# Designing a nanobody against THEM4

The target was the acyl-coenzyme A thioesterase THEM4: MTAEFTVKPAHQGAPGLAHGGVLATALDETLGSLNWLLRTIAVTGRLETDFVRPVPVDTVLHLDARITAVHGRKIYSTATGRIGGPEGPVAVRADALFIEVKVDHFIENGRPAEIQAAMADPDQVKRARAFEVNP

The starting design was this nanobody: QVQLVESGGGLVQAGGSLRLSCAASGSIDHFYSMGWYRQAPGKQRELVAAIFSGEVKVYADSVKGRFTLSRDNAKNTVYLQMNSLKPEDTAVYYCNVQQRGSYWGQGTQVTVSS

This is the structural model for those sequences.
Amino acid sequence: MTAEFTVKPAHQGAPGLAHGGVLATALDETLGSLNWLLRTIAVTGRLETDFVRPVPVDTVLHLDARITAVHGRKIYSTATGRIGGPEGPVAVRADALFIEVKVDHFIENGRPAEIQAAMADPDQVKRARAFEVNP
Amino acid sequence: QVQLVESGGGLVQAGGSLRLSCAASGSIDHFYSMGWYRQAPGKQRELVAAIFSGEVKVYADSVKGRFTLSRDNAKNTVYLQMNSLKPEDTAVYYCNVQQRGSYWGQGTQVTVSS
């Protein structure tokens, strides 16, 4: 999945540079779009973001994202954002955890309790953390 | 409730262009995403392009560089400019809005002849 985000003056934090929170939002939206590859709907459980280089205003951020693992209702994904073209230097990177929700989640409106129950499941370690270094 | 009206589909020769429009009306407080999906006969519905509330635009790899998504914020309308059309782009194109629920238009047929 590929994406683009154009940094406008309204997106700046420090003068002339994109706000870190705006970049994190762009990464989260790009990562979230991957749920269609699984034909499912999911919400963000965790987002870890690395800010590698400044992203100036009027820059197009070129984003690529992929799913790295699926364990039950947990979807792990990673994204990279580049400046200076689609093959330019890396400026931002993120890893995310998404939680699958039932299709009716958006119909029922405000049903995050199912997501919270999945996050609180005592079996979280066996489902989500196959990649944990120090269990 | 949200209602979606698609327009702009039709028959076009390979290499040609079409512009799809999707006007959203009704109670739109905040949306998560607006965009286009397509379904060819015998295939599953797939994402084509979408814009998120944070202004990120995503594209399927099959349409990257040929299709451009844009949005008119004042009218709650999204547009899909489809250039360099191929017979493989033949499908019913659906507008989608995700907000408190997922809302779909009725679809507009795009047919690309070789």

Structures and outcomes alike come from computer prediction, not from an assay. Residues are numbered sequentially along each chain, without an antibody scheme.

The nanobody sat with its second binding loop, CDR2, alongside the target's first strand. Its Lys57 and Tyr59 paired backbone to backbone with target Glu4 and Thr2, while its Phe52 and Val56 leaned on the helix carrying target Glu29. Framework residues covered target Trp36 and Arg39. This design began as the current lead, against which each variant was compared.

1. Gly54Glu/Lys57Leu/Gln98Gly/Arg100Ser changed two residues whose backbones bonded to target Glu29 and Glu4, one that grazed target Trp36, and one without a steady partner. The variant came out far behind in the prediction, with no reliable placement. An acid beside Glu29 may have been repelled, though no change was isolated.

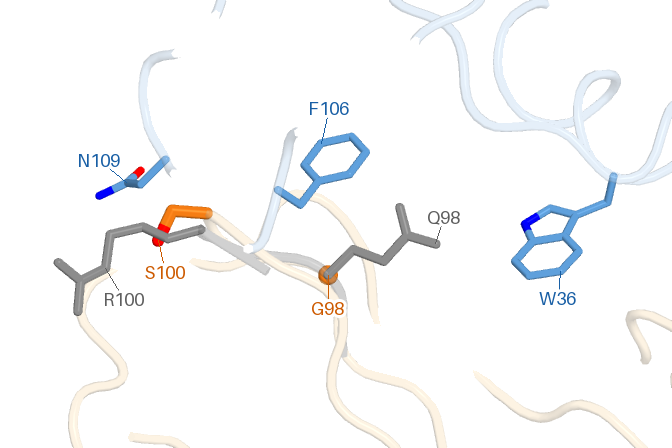
Arg100Ser/Gln98Gly on the earlier pose, with old side chains gray, new ones orange, and target Trp36, Phe106 and Asn109 blue. In every panel, a dashed line is a polar contact in that particular model; some don't hold up in repeat predictions, and the text doesn't count them.

2. In Met34Arg/Ser53Asn/Lys57Pro/Arg100Ser, only two of the old residues had touched the target: Ser53 brushed its Glu29, and Lys57 paired with its Glu4. Predicted binding diminished sharply, and no clear pose emerged. Proline lacks a backbone amide hydrogen, so it could have disrupted the strand pairing.

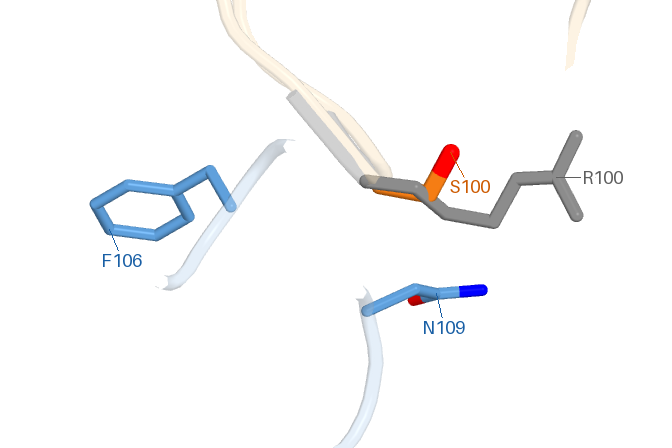
Arg100Ser on the earlier pose, near target Phe106 and Asn109.

3. Lys57Tyr altered only the residue paired with target Glu4. It fell far behind in the prediction and could not be placed reliably. The original contact used the backbone, so it does not explain the loss.

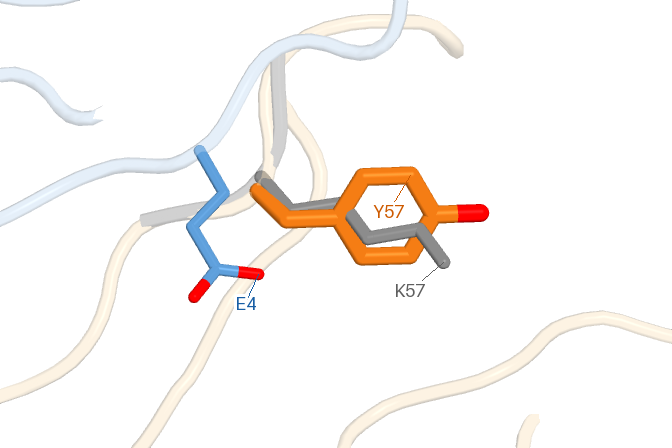
Lys57Tyr beside target Glu4.

4. Gly54Ala added a methyl group where the binder's backbone hydrogen-bonded to target Glu29. Predicted binding was essentially unchanged, and the change was not kept. The bond survived, suggesting room for a small side chain.

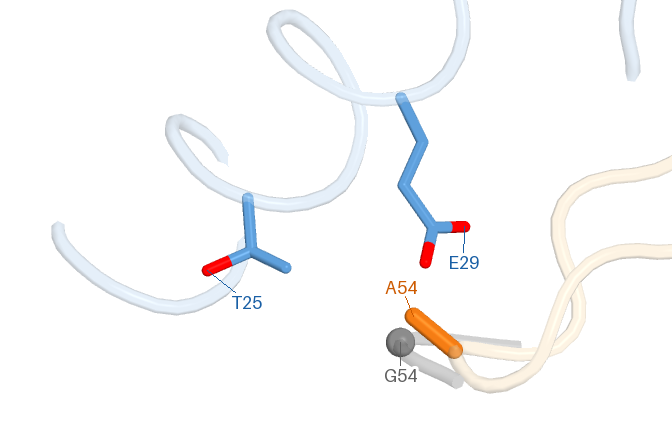
Gly54Ala near target Thr25 and Glu29.

5. Gly54Ala/Glu55Asn/Arg100Ser/Gly101Leu repeated that alanine, changed two unengaged residues in the third loop, CDR3, and replaced a glutamate that formed a salt bridge with target Lys8 and a hydrogen bond with target His11. The set was predicted to diminish binding greatly, leaving no dependable pose. Alanine alone had been tolerated, which implicates the other changes or the combination.

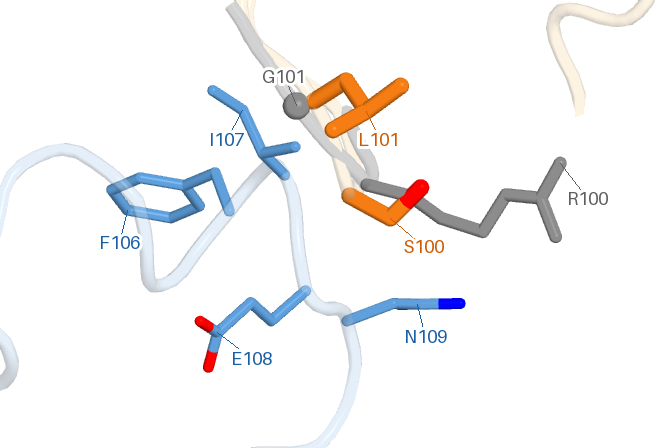
Arg100Ser/Gly101Leu on the earlier pose, near target Phe106 through Asn109.

6. Gly54Asp/Val56Thr/Tyr59Leu/Gly101Ser changed the backbone partners of target Glu29 and Thr2, the valine resting on target Phe5, Ala26 and Glu29, and a free CDR3 glycine. The prediction put it far behind, without a settled pose. Charge repulsion near Glu29 and a hydroxyl in a largely nonpolar spot are both plausible causes.

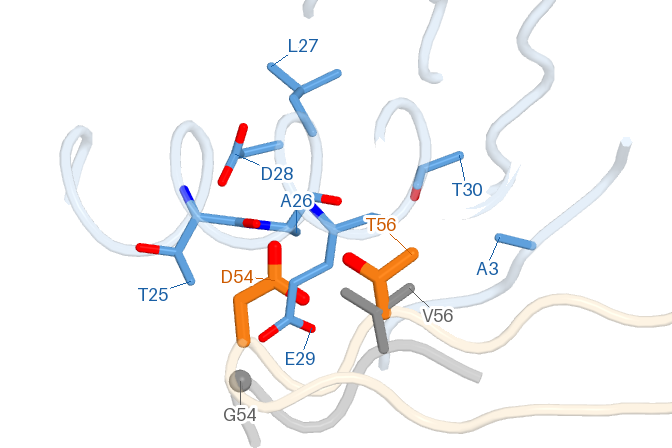
Val56Thr/Gly54Asp on the earlier pose, near target Ala26 and Glu29.

7. Gly101Thr added a side chain at a CDR3 position with no lasting target contact. It came out about level in the prediction, so the starting design remained the current lead. The pose shifted, but threonine found no steady partner either.

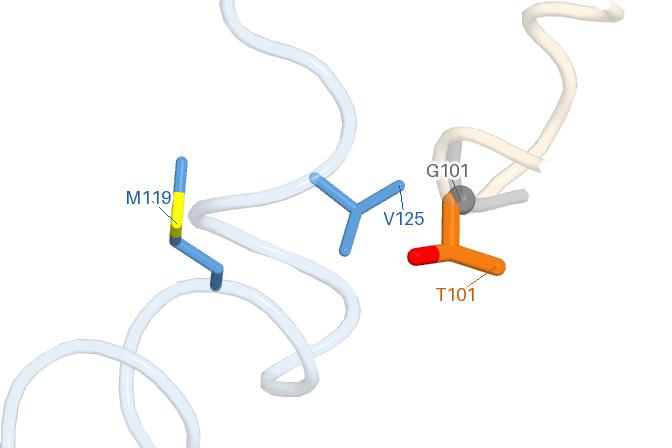
Gly101Thr near target Met119 and Val125, with the old binder laid onto the new pose.

8. Gly54Asn/Glu55Ala/Val56Trp/Arg100Leu rewrote the CDR2 stretch touching target Glu29, Lys8 and Phe5, plus an unengaged CDR3 residue. Predicted binding dropped steeply, and no trustworthy pose remained. Tryptophan may have been too large for valine's place, although the other changes could have contributed.

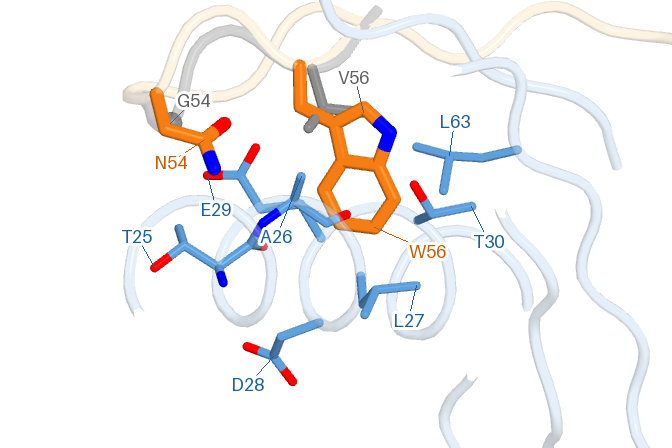
Val56Trp/Gly54Asn on the earlier pose, near target Ala26, Glu29 and Thr30.

9. Tyr59Arg put a positive charge on the residue paired with target Thr2. The prediction hardly moved, and the change was dropped. Arginine kept the backbone bond and added a salt bridge to target Glu4. However, the pose shifted and some packing on target Met1, Ser33 and Arg39 was lost, perhaps cancelling the gain.

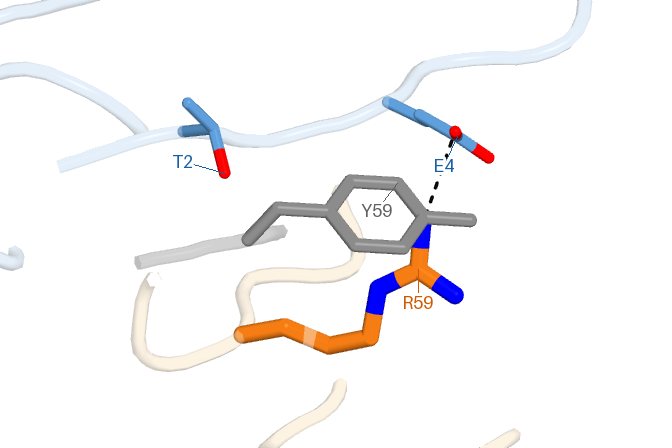
Tyr59Arg with target Thr2 and Glu4.

10. Gly54Ala/Glu55Gly/Lys57Ile/Gln98Leu changed the backbone partners of target Glu29 and Glu4, the glutamate holding target Lys8 and His11, and the glutamine grazing target Trp36. It came out ahead in the prediction and became the current lead. Both backbone bonds persisted in a shifted pose, where binder Leu98 settled against target Trp36, binder Ser53 bonded to target Glu29, and binder Val56 reached target Thr30. These gains may have outweighed losing the salt bridge and some packing elsewhere, but no single change can take the credit.

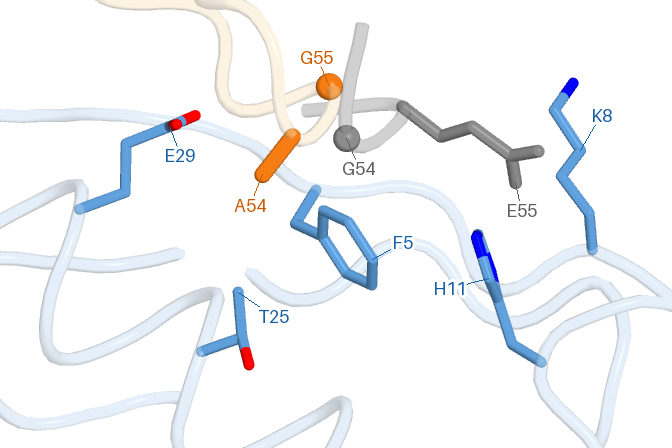
Glu55Gly/Gly54Ala with target Lys8, His11 and Glu29.

11. Ser53Lys/Gly55Thr/Val56Ile/Tyr59Arg replaced the serine bonded to target Glu29, a glycine in faint contact, the valine lying against target Phe5 and the helix, and the partner of target Thr2. It was predicted to diminish binding severely and gave no clear pose. Added bulk may have crowded the loop.

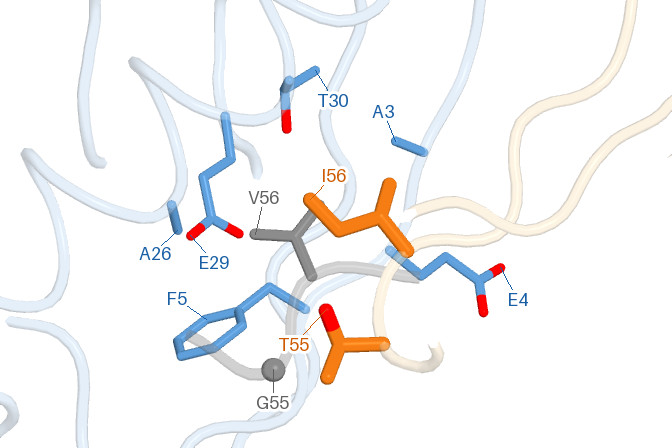
Val56Ile/Gly55Thr near target Phe5, Ala26 and Glu29.

12. Phe52Leu trimmed the aromatic side chain resting on target Glu29 and Ser33. This was predicted to boost binding and was carried forward. Leucine kept the Glu29 contact as the pose moved. Binder Val58 gained packing on target Ala3 and binder Asp61 bonded to the backbone of target Met1, while binder Val56 lost some helix contacts. The smaller residue probably let the nanobody settle toward the strand.

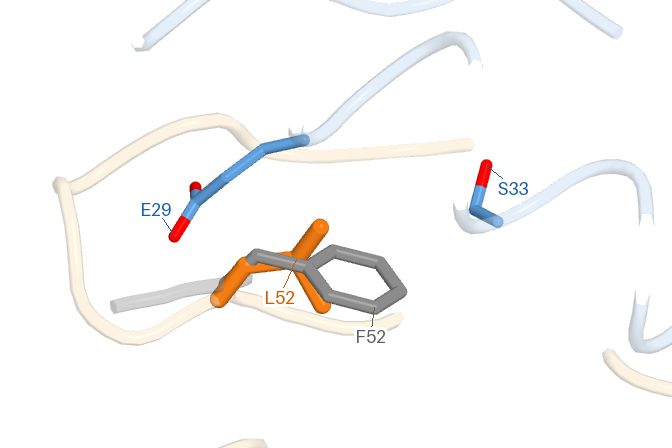
Phe52Leu beside target Glu29 and Ser33.

13. Leu52Val/Val56Gly/Ile57Glu/Leu98Phe shrank two residues lying against the target helix, placed an acid at the partner of target Glu4, and enlarged a leucine that now only skimmed target Ala113 and Ala117. The variant trailed far behind in the prediction, with no reliable placement. Lost packing or repulsion from Glu4 could be responsible.

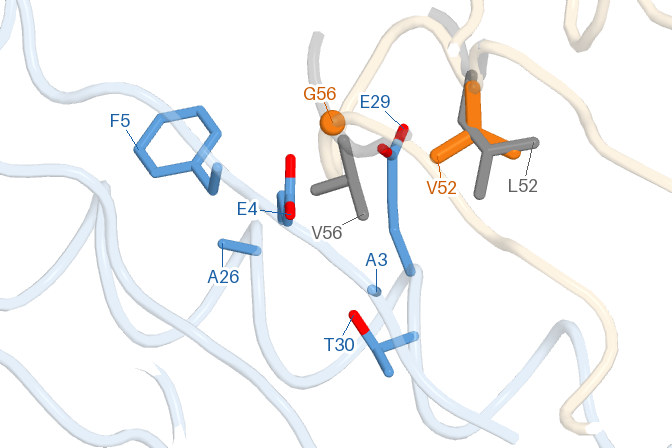
Val56Gly/Leu52Val on the earlier pose, near target Phe5, Ala26 and Glu29.

14. Val56Pro put a ring where valine had met target Phe5, Ala26 and Glu29. The prediction placed it ahead, making it the current lead. Proline still lay against Phe5 and Ala26. In the adjusted pose, binder Leu47 gained packing on target Trp36, while binder Ser53 lost a hydrogen bond to target Glu29. Proline may have stiffened the loop while staying compact and nonpolar.

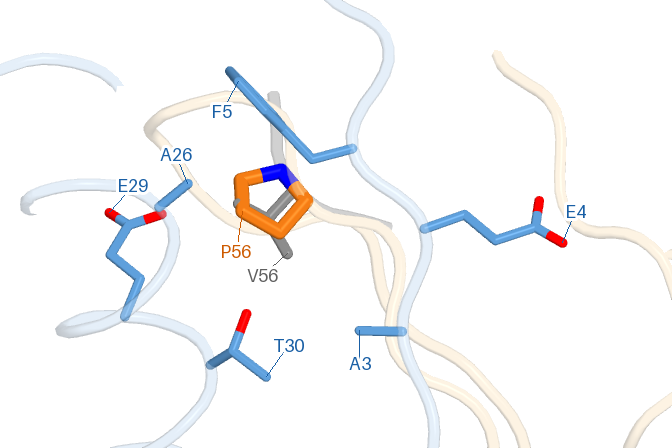
Val56Pro with target Phe5, Ala26 and Glu29.

15. Ser33Asp/Leu52Ile/Pro56Tyr/Tyr103Asp changed a binder serine grazing target Trp36, the leucine on target Glu29 and Trp36, the new proline, and an unengaged CDR3 tyrosine. Predicted binding diminished greatly, and no firm pose emerged. Tyrosine at 56 may have been too bulky, though it was not tested alone.

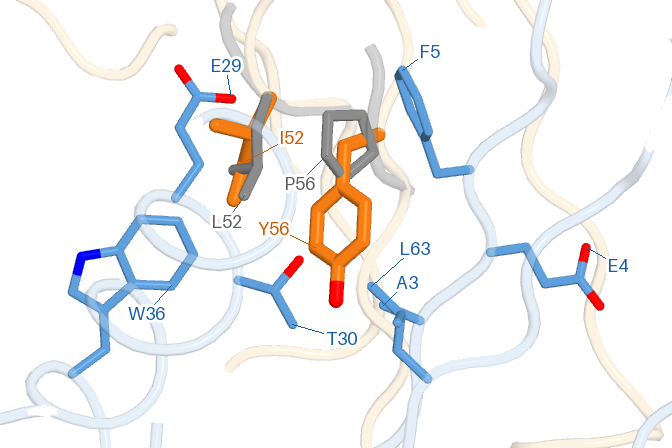
Pro56Tyr/Leu52Ile on the earlier pose, near target Phe5, Glu29 and Trp36.

16. Gly55Ile enlarged a residue that only brushed target Glu4, Phe5 and Glu29. It came out far behind in the prediction, without a dependable pose. Glutamate had fitted here in the starting design, so the trouble may have been isoleucine's branched, nonpolar shape in the remodelled loop.

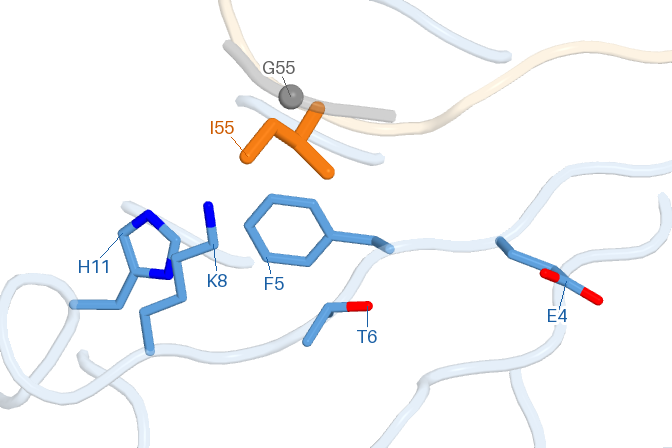
Gly55Ile on the earlier pose, near target Glu4, Phe5 and Lys8.

17. Ala50Leu/Tyr59His/Ser102Ala/Tyr103Lys changed an alanine grazing target Trp36, the backbone partner of target Thr2, and two CDR3 residues without steady contacts. It was predicted to diminish binding and was not kept. The pose shifted, losing the Thr2 backbone bond, the framework's hold on target Arg39, and binder Leu47's packing on Trp36. New contacts with target Thr2, Ser33 and Trp36 apparently did not compensate.

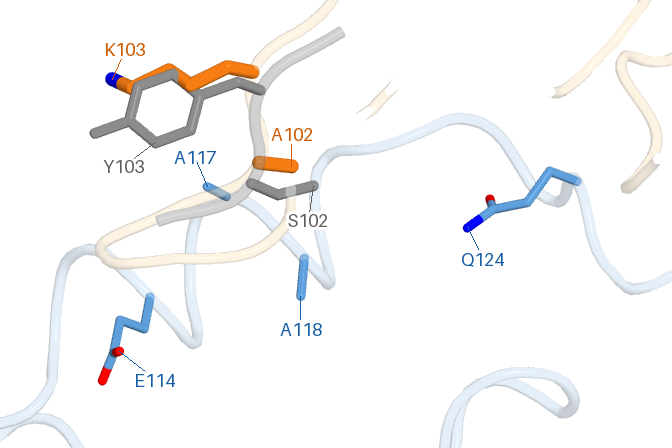
Ser102Ala/Tyr103Lys near target Glu114, Ala117 and Gln124.

The best design overall was variant 14, carrying Phe52Leu/Gly54Ala/Glu55Gly/Val56Pro/Lys57Ile/Gln98Leu. It came out far ahead of the start in the prediction, with moderate confidence in its modelled interface.

Its sequence was: QVQLVESGGGLVQAGGSLRLSCAASGSIDHFYSMGWYRQAPGKQRELVAAILSAGPIVYADSVKGRFTLSRDNAKNTVYLQMNSLKPEDTAVYYCNVLQRGSYWGQGTQVTVSS

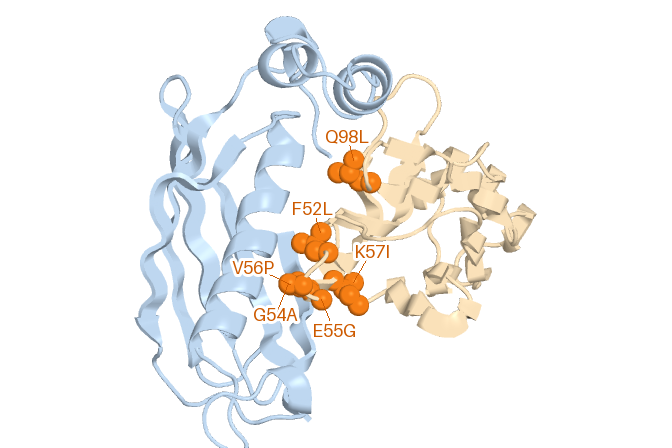
The final complex, with the target pale blue, the binder pale orange, and side chains that differ from the start as orange spheres.

For this target, the predictions favor a binder that pairs with the first strand and fits compactly against the neighboring helix. Binder positions 57 and 59 supply backbone bonds to target Glu4 and Thr2, with isoleucine and tyrosine serving there and nonpolar Val58 packing between them. Leucine is preferred to phenylalanine at 52, and proline to valine at 56, where it meets target Phe5 and Ala26. Small residues suit positions 53 to 55, with the first two offering their backbones to target Glu29. The framework completes the interface: its Gln44 and Arg45 hold target Arg39, its Leu47 covers target Trp36, its Asp61 bonds to target Met1, and its Arg45 and Lys64 form salt bridges with target Asp123 and Asp64.

The clearest things to avoid are tyrosine at binder position 57 and isoleucine at 55. Acids at 54 or 57 and large aromatics at 56 also look unfavorable, though they appeared only alongside other changes. Overall, the predictions favor a well-fitting CDR2 over extra salt bridges from that loop.